# Antibody Fv edits against a helix-turn-helix regulator

The target was a helix-turn-helix transcriptional regulator from Gammaproteobacteria: MSNLQQPTLAVDRIISRAEFRSLTGISRTTEWRLSQKGLLPDCVIIDNVNLGYRESSYGIWLDKNSFAA

The starting Fv, numbered sequentially along each chain: VH: QVQLVQSGAEVKKPGASVKVSCKASGYTFRYYGIHWVRQAPGQGLEWMGRIYPLGGYIKYAPRLQDRVTMTRDTSTSTVYMELSSLRSEDTAVYYCARLDLIKEDYWGQGTTVTVSS VL: DVVMTQSPLSLPVTLGQPASISCKSSQSLLEKFGEMALNWFQQRPGQSPRRLIYWASNRASGVPDRFSGSGSGTDFTLKISRVEAEDVGVYYCMQSVQLPFTFGQGTRLEIK

The two are predicted to dock like this:
């Protein structure tokens, strides 16, 4: 794990779905609703289990959305 | 626990530049955006821009984009706002703030910048 | 830019009485996630601003329940059910539906 001077993140850990909701304040119901509309960050799915979101995808998602304040 | 501590007051002449620092503590710096908002004497609030330390993504208010630069230093959990080509109308209190929607906002104490000839 | 218009700009209130502040936007504040991106901030004399309300009607952490927000679309209201001495200050609405974020002119609340 390292935060080097590269165009994005040097290490791209998974932000769990629970952590995502904690960081954003989005409820489980809202998260589900947004997933159905393709409005969430890119996620990591293994064996039909959504493990969460890569940090790089989360950062891009924040930047694209006026989801602040 | 969460704190944003800004650098001290500045007095500048027209045409100069000013760089205000905002040091964050008490939370995971990289996951929350920092906004800059200024307030001229006796006036309302003006949003200047924001930076996300995660990825270094920046957006500036169009009115200021030619003169404002925002940077961050992850190793010191500090963001900077630099305003160049200063004019008297840039006299204001400059605030940094964490304005995320998840719980509550946090504001720095403000930095007074005075531009006078 | 989205223009935010507050009224009144000056609001003298007797202690213990209700207060109401209007904020109107030049366009709808409904953002693509289904929330009204309208915020209310309080700035006490000599202090930094602090958020009272987000998403038009949700109280921020630590905000007394005498503060409430309502409205949708382009018309929003902040209410204080019983004004206390500590409520003196300037109140701003802010839209966060699009960049640049923009504030209303402010409403100065004072005790008469």
């Amino acid at each position: 794990m390292s935060n080097l001077q590269q165009p994005t993140l040097a290490v791209d850990r998974i932000i769990s779905r629970a952590e995502f909701r904690s960081l954003t304040g989005i409820s489980r119901t809202t998260e589900w609703r947004l997933s159905q509309k393709g409005l969430l960050p890119d996620c990591v799915i293994i064996d039909n289990v959504n493990l969460g979101y890569r940090e790089s995808s989360y950062g891009i998602w924040l930047d694209k959305n006026s989801f602040a304040a | 626990q969460v704190q944003l501590v800004q650098s001290g007051a500045e007095v500048k002449k027209p045409g100069a530049s000013v760089k205000v620092s905002c040091k964050a503590s008490g939370y995971t710096f990289r996951y929350y955006g920092i906004h800059w908002v200024r307030q001229a004497p006796g006036q309302g609030l003006e949003w200047m821009g924001r930076i996300y330390p995660l990825g270094g993504y920046i957006k500036y208010a169009p009115r200021l984009q030619d003169r404002v630069t925002m940077t961050r230093d992850t190793s010191t959990s500090t963001v900077y706002m630099e305003l160049s080509s200063l004019r008297s109308e840039d006299t204001a209190v400059y605030y940094c703030a964490r304005l995320d929607l998840i719980k509550e906002d946090y504001w720095g104490q403000g930095t007074t910048v005075t531009v006078s000839s | 830019d989205v223009v935010m218009t507050q009224s009144p700009l000056s609001l003298p209130v007797t202690l213990g009485q209700p207060a109401s502040i209007s904020c109107k936007s030049s366009q709808s504040l409904l953002e693509k996630f289904g929330e009204m991106a309208l915020n209310w901030f309080q700035q006490r004399p000599g202090q930094s601003p602090r958020r009272l309300i987000y998403w038009a009607s949700n109280r921020a952490s630590g905000v007394p329940d005498r503060f409430s927000g309502s409205g949708s679309g382009t018309d929003f209201t902040l209410k204080i059910s019983r004004v206390e001495a500590e409520d003196v200050g300037v109140y701003y609405c802010m839209q966060s539906v699009q960049l640049p974020f923009t504030f209303g002119q402010g409403t100065r609340l004072e005790i008469k």

Every structure and every gain, loss or tie described here was a computational estimate, not a measurement.

## Step 1: heavy Y31R

Carrying heavy Y31R, the binder formed a far weaker predicted interaction than the starting design. In CDR-H1, the tyrosine had hydrogen-bonded to target R13 and E55 and rested against L23 and E55. The variant could not be placed reliably, but arginine plausibly lost the ring's packing and brought positive charge near target R13.

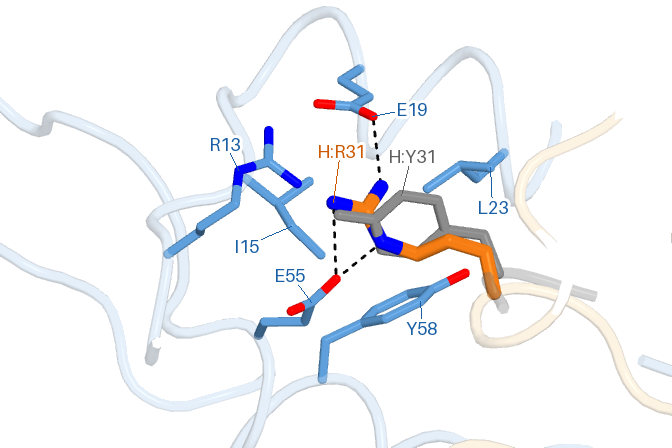
Heavy Y31R, with the old side chain gray, the new one orange, and target residues including R13, L23 and E55 blue. Only one of the repeated predictions is pictured each time, with dashes for its possible hydrogen bonds; some don't hold up in repeat predictions, and the text doesn't count them.

## Step 2: heavy Y31K and I102V, light N39V and L99I

Heavy Y31K and I102V with light N39V and L99I presumably made the binder far inferior to the start. No dependable structure emerged. Heavy I102 had contacted target G25, and both light residues had only grazed the target, leaving the lost tyrosine as the main suspect.

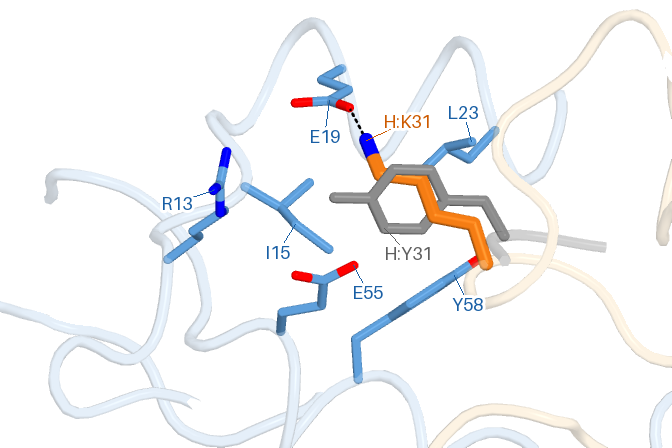
Heavy Y31K beside target R13, L23 and E55.

## Step 3: heavy R30E, Y31T and L101N, light S96T

Heavy R30E, Y31T and L101N with light S96T likely gave a poorer binder than the start. Its pose was uncertain. Heavy R30 had formed a salt bridge with target E55, which glutamate might repel, and the neighboring ring was again missing.

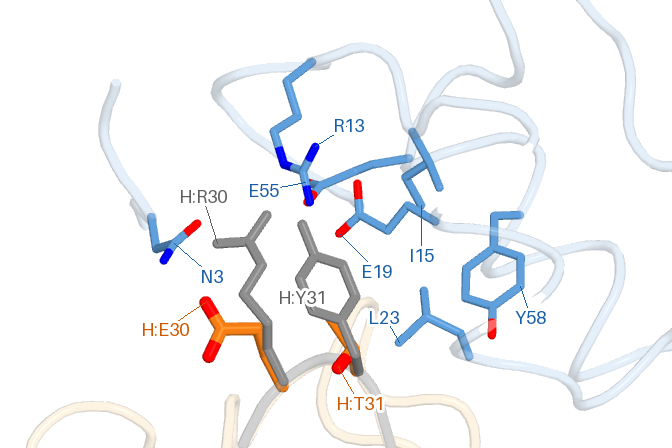
Heavy Y31T and R30E, laid onto the earlier pose, near target R13 and E55.

## Step 4: heavy L101N

The heavy L101N variant was predicted to bind far more avidly than the start and was carried forward. In CDR-H3, leucine had leaned on target F67, whereas asparagine hydrogen-bonded to the backbone of target S22 and lay against T24. Heavy I102 gained a backbone hydrogen bond with target T24 and heavy K103 reached target G25, although light F101 lost target A68. The small polar side chain apparently anchored the loop along exposed backbone, a benefit the other edits in step 3 probably masked.

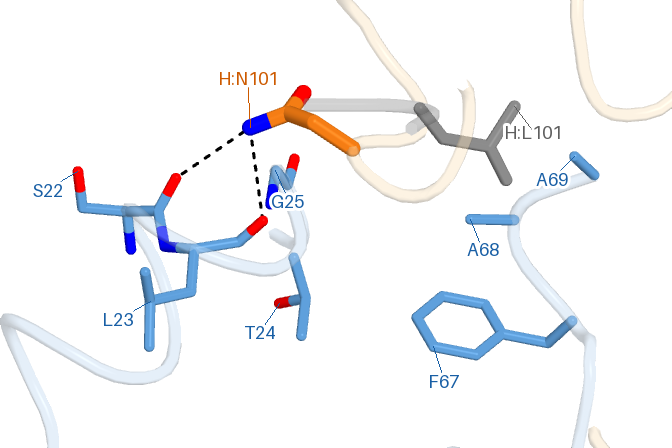
Heavy L101N among target S22, T24 and F67.

## Step 5: light E35F

The predicted effect of light E35F, judged against the best design so far, was neutral, and it was set aside. This CDR-L1 position traded a salt bridge with target R33 for glancing contacts with T30, R33, L34 and F67, suggesting that the bridge was dispensable.

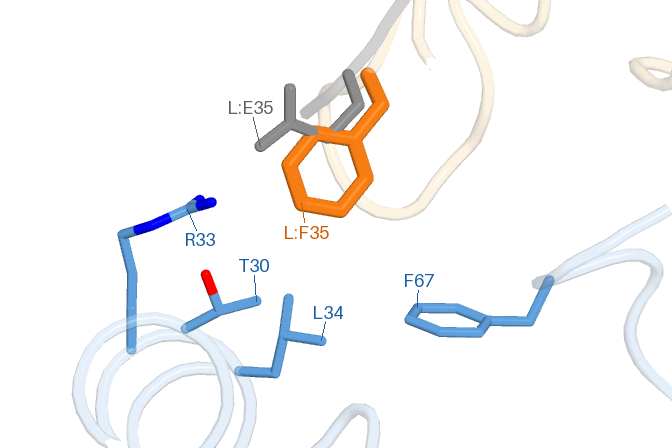
Light E35F near target T30, R33 and L34.

## Step 6: heavy Y31F, L54Y and D100I, light F33V

With heavy Y31F, L54Y and D100I and light F33V, the modelled interaction was far weaker than that of the best design so far. Light F33 had nestled among target L34, L39, W61, N65 and F67; of these, valine kept only L34. Heavy F31 retained its packing without the hydroxyl's hydrogen bonds, heavy Y54 left target Y58 and G59 for S56, and heavy I100 met target L62 and A68. Uncovering the hydrophobic patch beneath light F33 was a plausible cause, though not isolated.

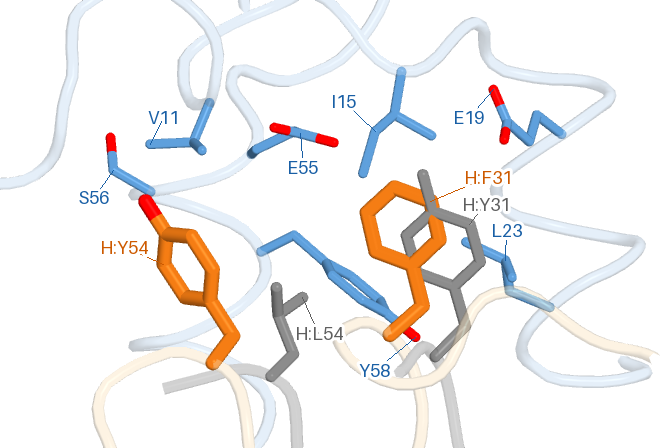
Heavy Y31F and L54Y with target L23, E55, S56 and Y58.

## Step 7: heavy R30N, Y31H and L54K, light E35W

Heavy R30N, Y31H and L54K with light E35W presumably left the binder far inferior to the best design so far. No reliable pose was available to explain it. The edits removed salt-bridge partners of target E55 and R33 and put more polar side chains at two positions that had packed against target Y58.

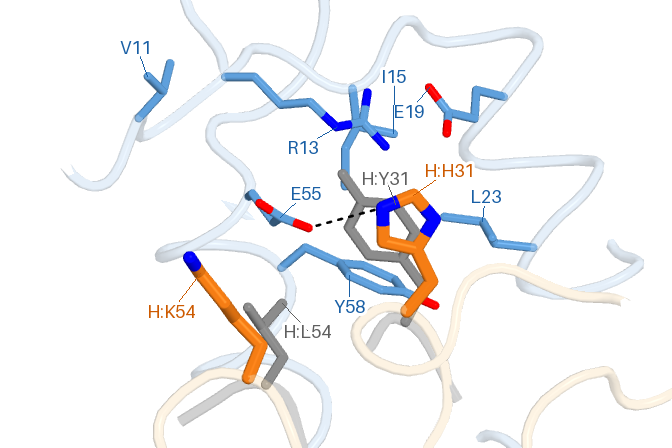
Heavy Y31H and L54K near target R13, E55 and Y58.

## Step 8: heavy R30K, L54T, L99I and I102S

Heavy R30K, L54T, L99I and I102S likely produced a far poorer binder than the best design so far. Its placement was unresolved. Heavy L54 had covered target E55, Y58 and G59, and heavy I102 target G25 and A68, so smaller polar replacements may have left gaps.

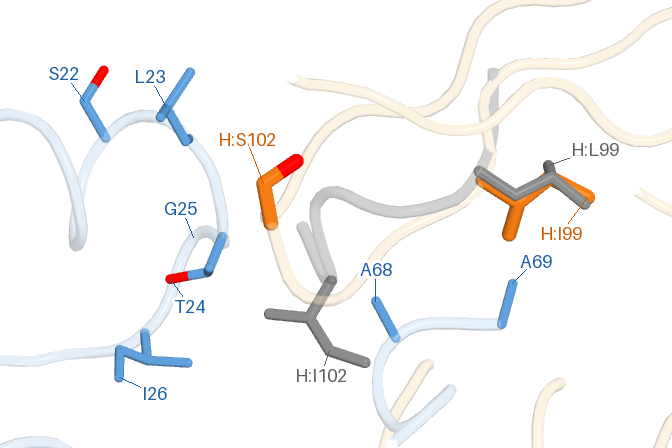
Heavy I102S and L99I, laid onto the earlier pose, near target G25, A68 and A69.

## Step 9: light F33Y

The light F33Y variant was expected to bind about as well as the best design so far and was not kept. Tyrosine preserved most of the ring's packing, losing target W61 but hydrogen-bonding to the N65 backbone. Either ring seemed to suit this patch.

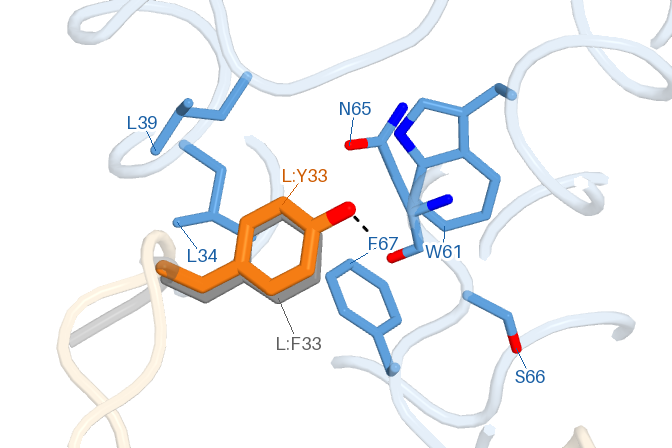
Light F33Y among target L34, W61, N65 and F67.

## Step 10: heavy Y52S

The computed effect of heavy Y52S was neutral, leaving the best design so far unchanged. In CDR-H2, packing against target L62 and D63 gave way to a hydrogen bond with D63. Heavy D100 picked up target L62, perhaps compensating for the ring.

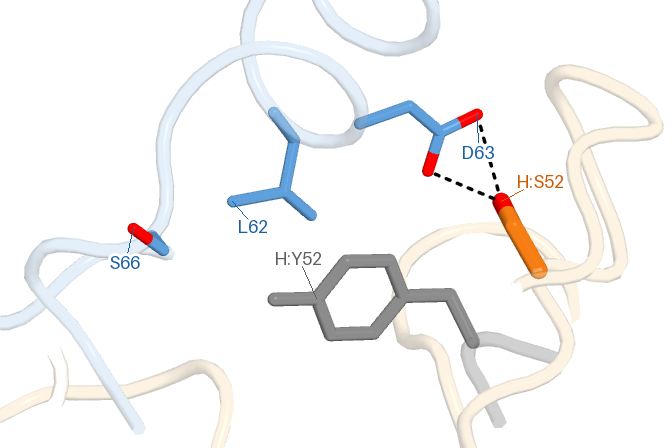
Heavy Y52S beside target L62 and D63.

## Step 11: heavy L99M

Carrying heavy L99M, the binder matched the best design so far in predicted strength, and leucine stayed. Both hydrophobic side chains rested on target A69, and methionine found no additional partner.

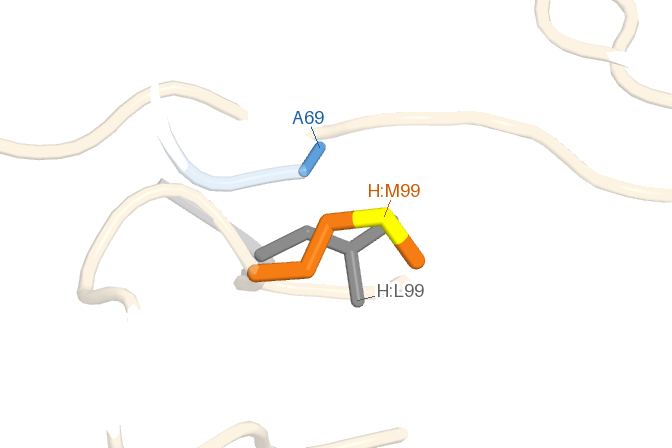
Heavy L99M next to target A69.

## Step 12: light E31N

Light E31N presumably made the binder superior to the best design so far, and it was retained. Neither side chain held a steady target contact. Elsewhere, heavy I102 gained packing with target I26, and light K32 lost packing with target N65. The contacts did not clearly explain the gain.

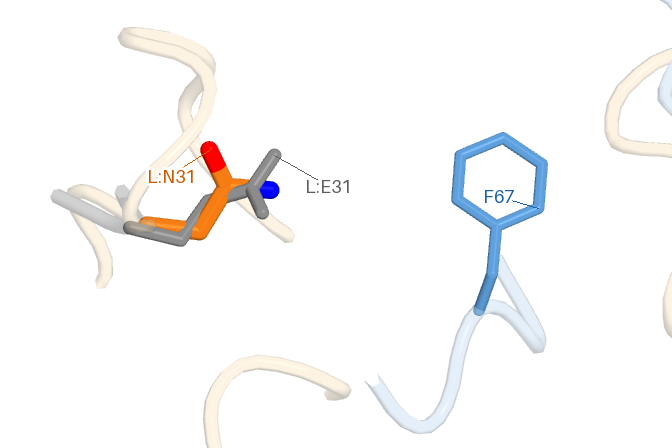
Light E31N with target F67.

## Step 13: heavy Y31T, L99F and N101H, light L99I

Heavy Y31T, L99F and N101H with light L99I likely yielded a poorer binder than the best design so far. Heavy Y31 had engaged target R13, I15, L23, E55 and Y58, but threonine reached only L23, probably the main cost. Heavy H101 kept the hydrogen bond to target S22, heavy F99 settled on target A69, and light I99 lost target S66.

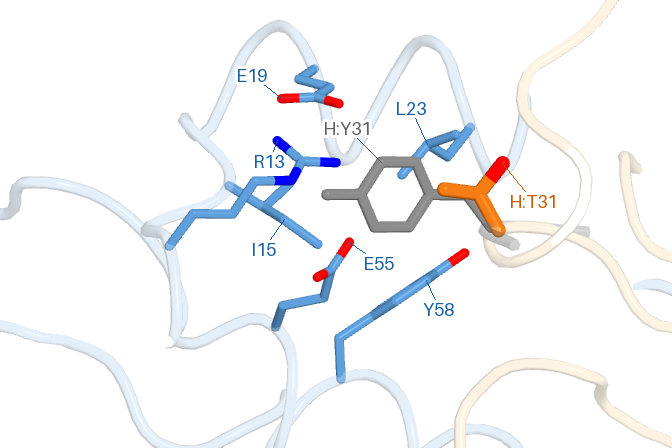
Heavy Y31T among target I15, L23, E55 and Y58.

## Step 14: light E35F

The light E35F variant, now alongside light N31, was expected to bind about as well as the best design so far and was not adopted. Packing against target L34 replaced the salt bridge with R33, apparently an even exchange.

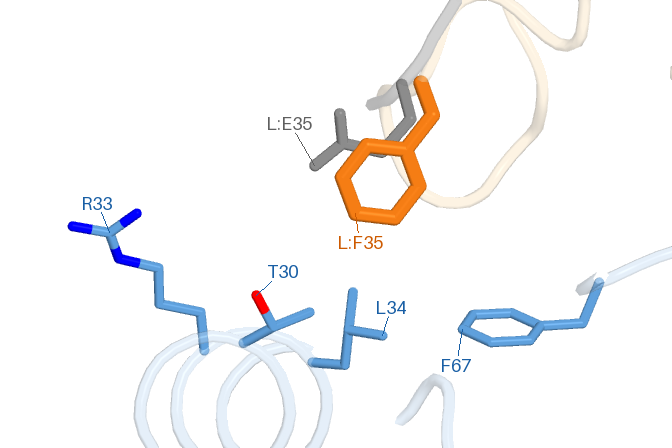
Light E35F beside target R33 and L34.

## Step 15: heavy Y52L

Against the best design so far, the predicted effect of heavy Y52L was neutral, and tyrosine stayed. Leucine gave up packing with target D63 and a hydrogen bond to the L62 backbone, but lay against G59 and L62. As with serine, the ring appeared unnecessary.

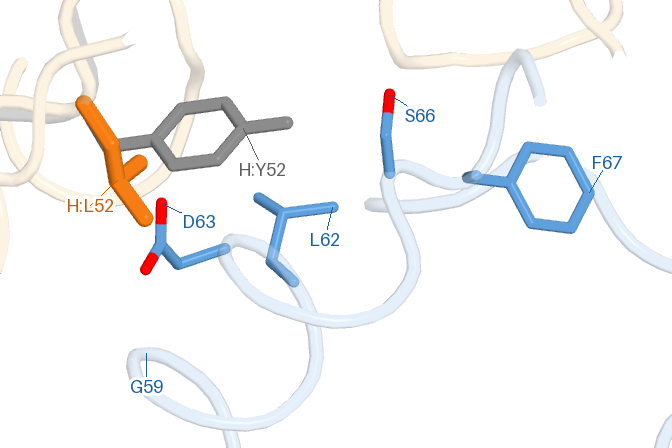
Heavy Y52L near target G59, L62 and D63.

## Step 16: heavy Y31F and Y52L, light E35F and F101L

Carrying heavy Y31F and Y52L with light E35F and F101L, the binder formed a stronger predicted interaction than the best design so far, and all four were kept. Heavy F31 lost the hydroxyl's hydrogen bonds but still fitted against target I15, L23, E55 and Y58. Heavy L52 and light F35 packed as in the preceding two steps.

In CDR-L3, light F101 had only brushed target S66, while leucine reached A69, as did heavy H35 and L99. Heavy K59 gained a salt bridge with target D63. Closer packing around the target's terminal alanine may have helped, but no single edit could be credited.

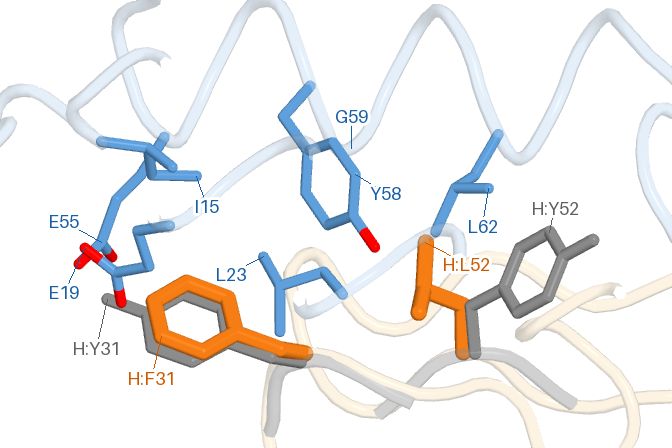
Heavy Y31F and Y52L with target L23, Y58, G59 and L62.

## Step 17: heavy Y32R, Y57T and K103H, light L99I

Heavy Y32R, Y57T and K103H with light L99I presumably made the binder far inferior to the best design so far. Heavy Y57 had spanned target G59, I60 and D63; threonine contacted only D63, adding a hydrogen bond. Heavy R32 stayed on target L23 and bonded to its backbone, heavy H103 kept target G25, and light I99 lost a marginal contact. Reduced helix coverage or charge beside a leucine may have been responsible.

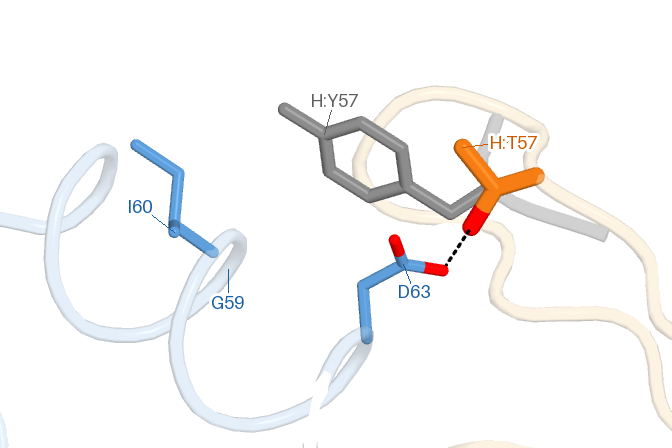
Heavy Y57T beside target G59, I60 and D63.

## The final design and what the target wants

The best design overall came from step 16 and was predicted to bind far better than the start. It carried heavy Y31F, Y52L and L101N with light E31N, E35F and F101L: VH: QVQLVQSGAEVKKPGASVKVSCKASGYTFRFYGIHWVRQAPGQGLEWMGRILPLGGYIKYAPRLQDRVTMTRDTSTSTVYMELSSLRSEDTAVYYCARLDNIKEDYWGQGTTVTVSS VL: DVVMTQSPLSLPVTLGQPASISCKSSQSLLNKFGFMALNWFQQRPGQSPRRLIYWASNRASGVPDRFSGSGSGTDFTLKISRVEAEDVGVYYCMQSVQLPLTFGQGTRLEIK

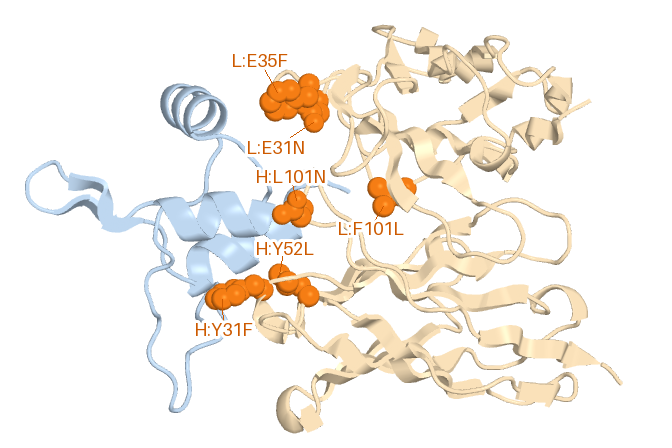
The final complex, with the target pale blue, the binder pale orange and side chains that differ from the start as orange spheres.

The predictions favored tyrosine or phenylalanine at heavy 31, against target I15, L23 and Y58, and at light 33, against target L34, L39 and F67. They most clearly rewarded asparagine at heavy 101, bonding to the target backbone at S22 and L23. Asparagine also beat glutamate at light 31, without steady contact.

Combined edits suggested, less firmly, keeping bulky packing residues at heavy L54, Y57 and I102, and leucine at light 101. In the final model, heavy R30 paired with target E55, and heavy R50 and K59 with target D63. Heavy 52 and light 35 tolerated varied chemistry.

The predictions argued against charged or small residues at heavy 31, and more tentatively against shrinking light 33 or putting small polar groups where larger side chains covered the target.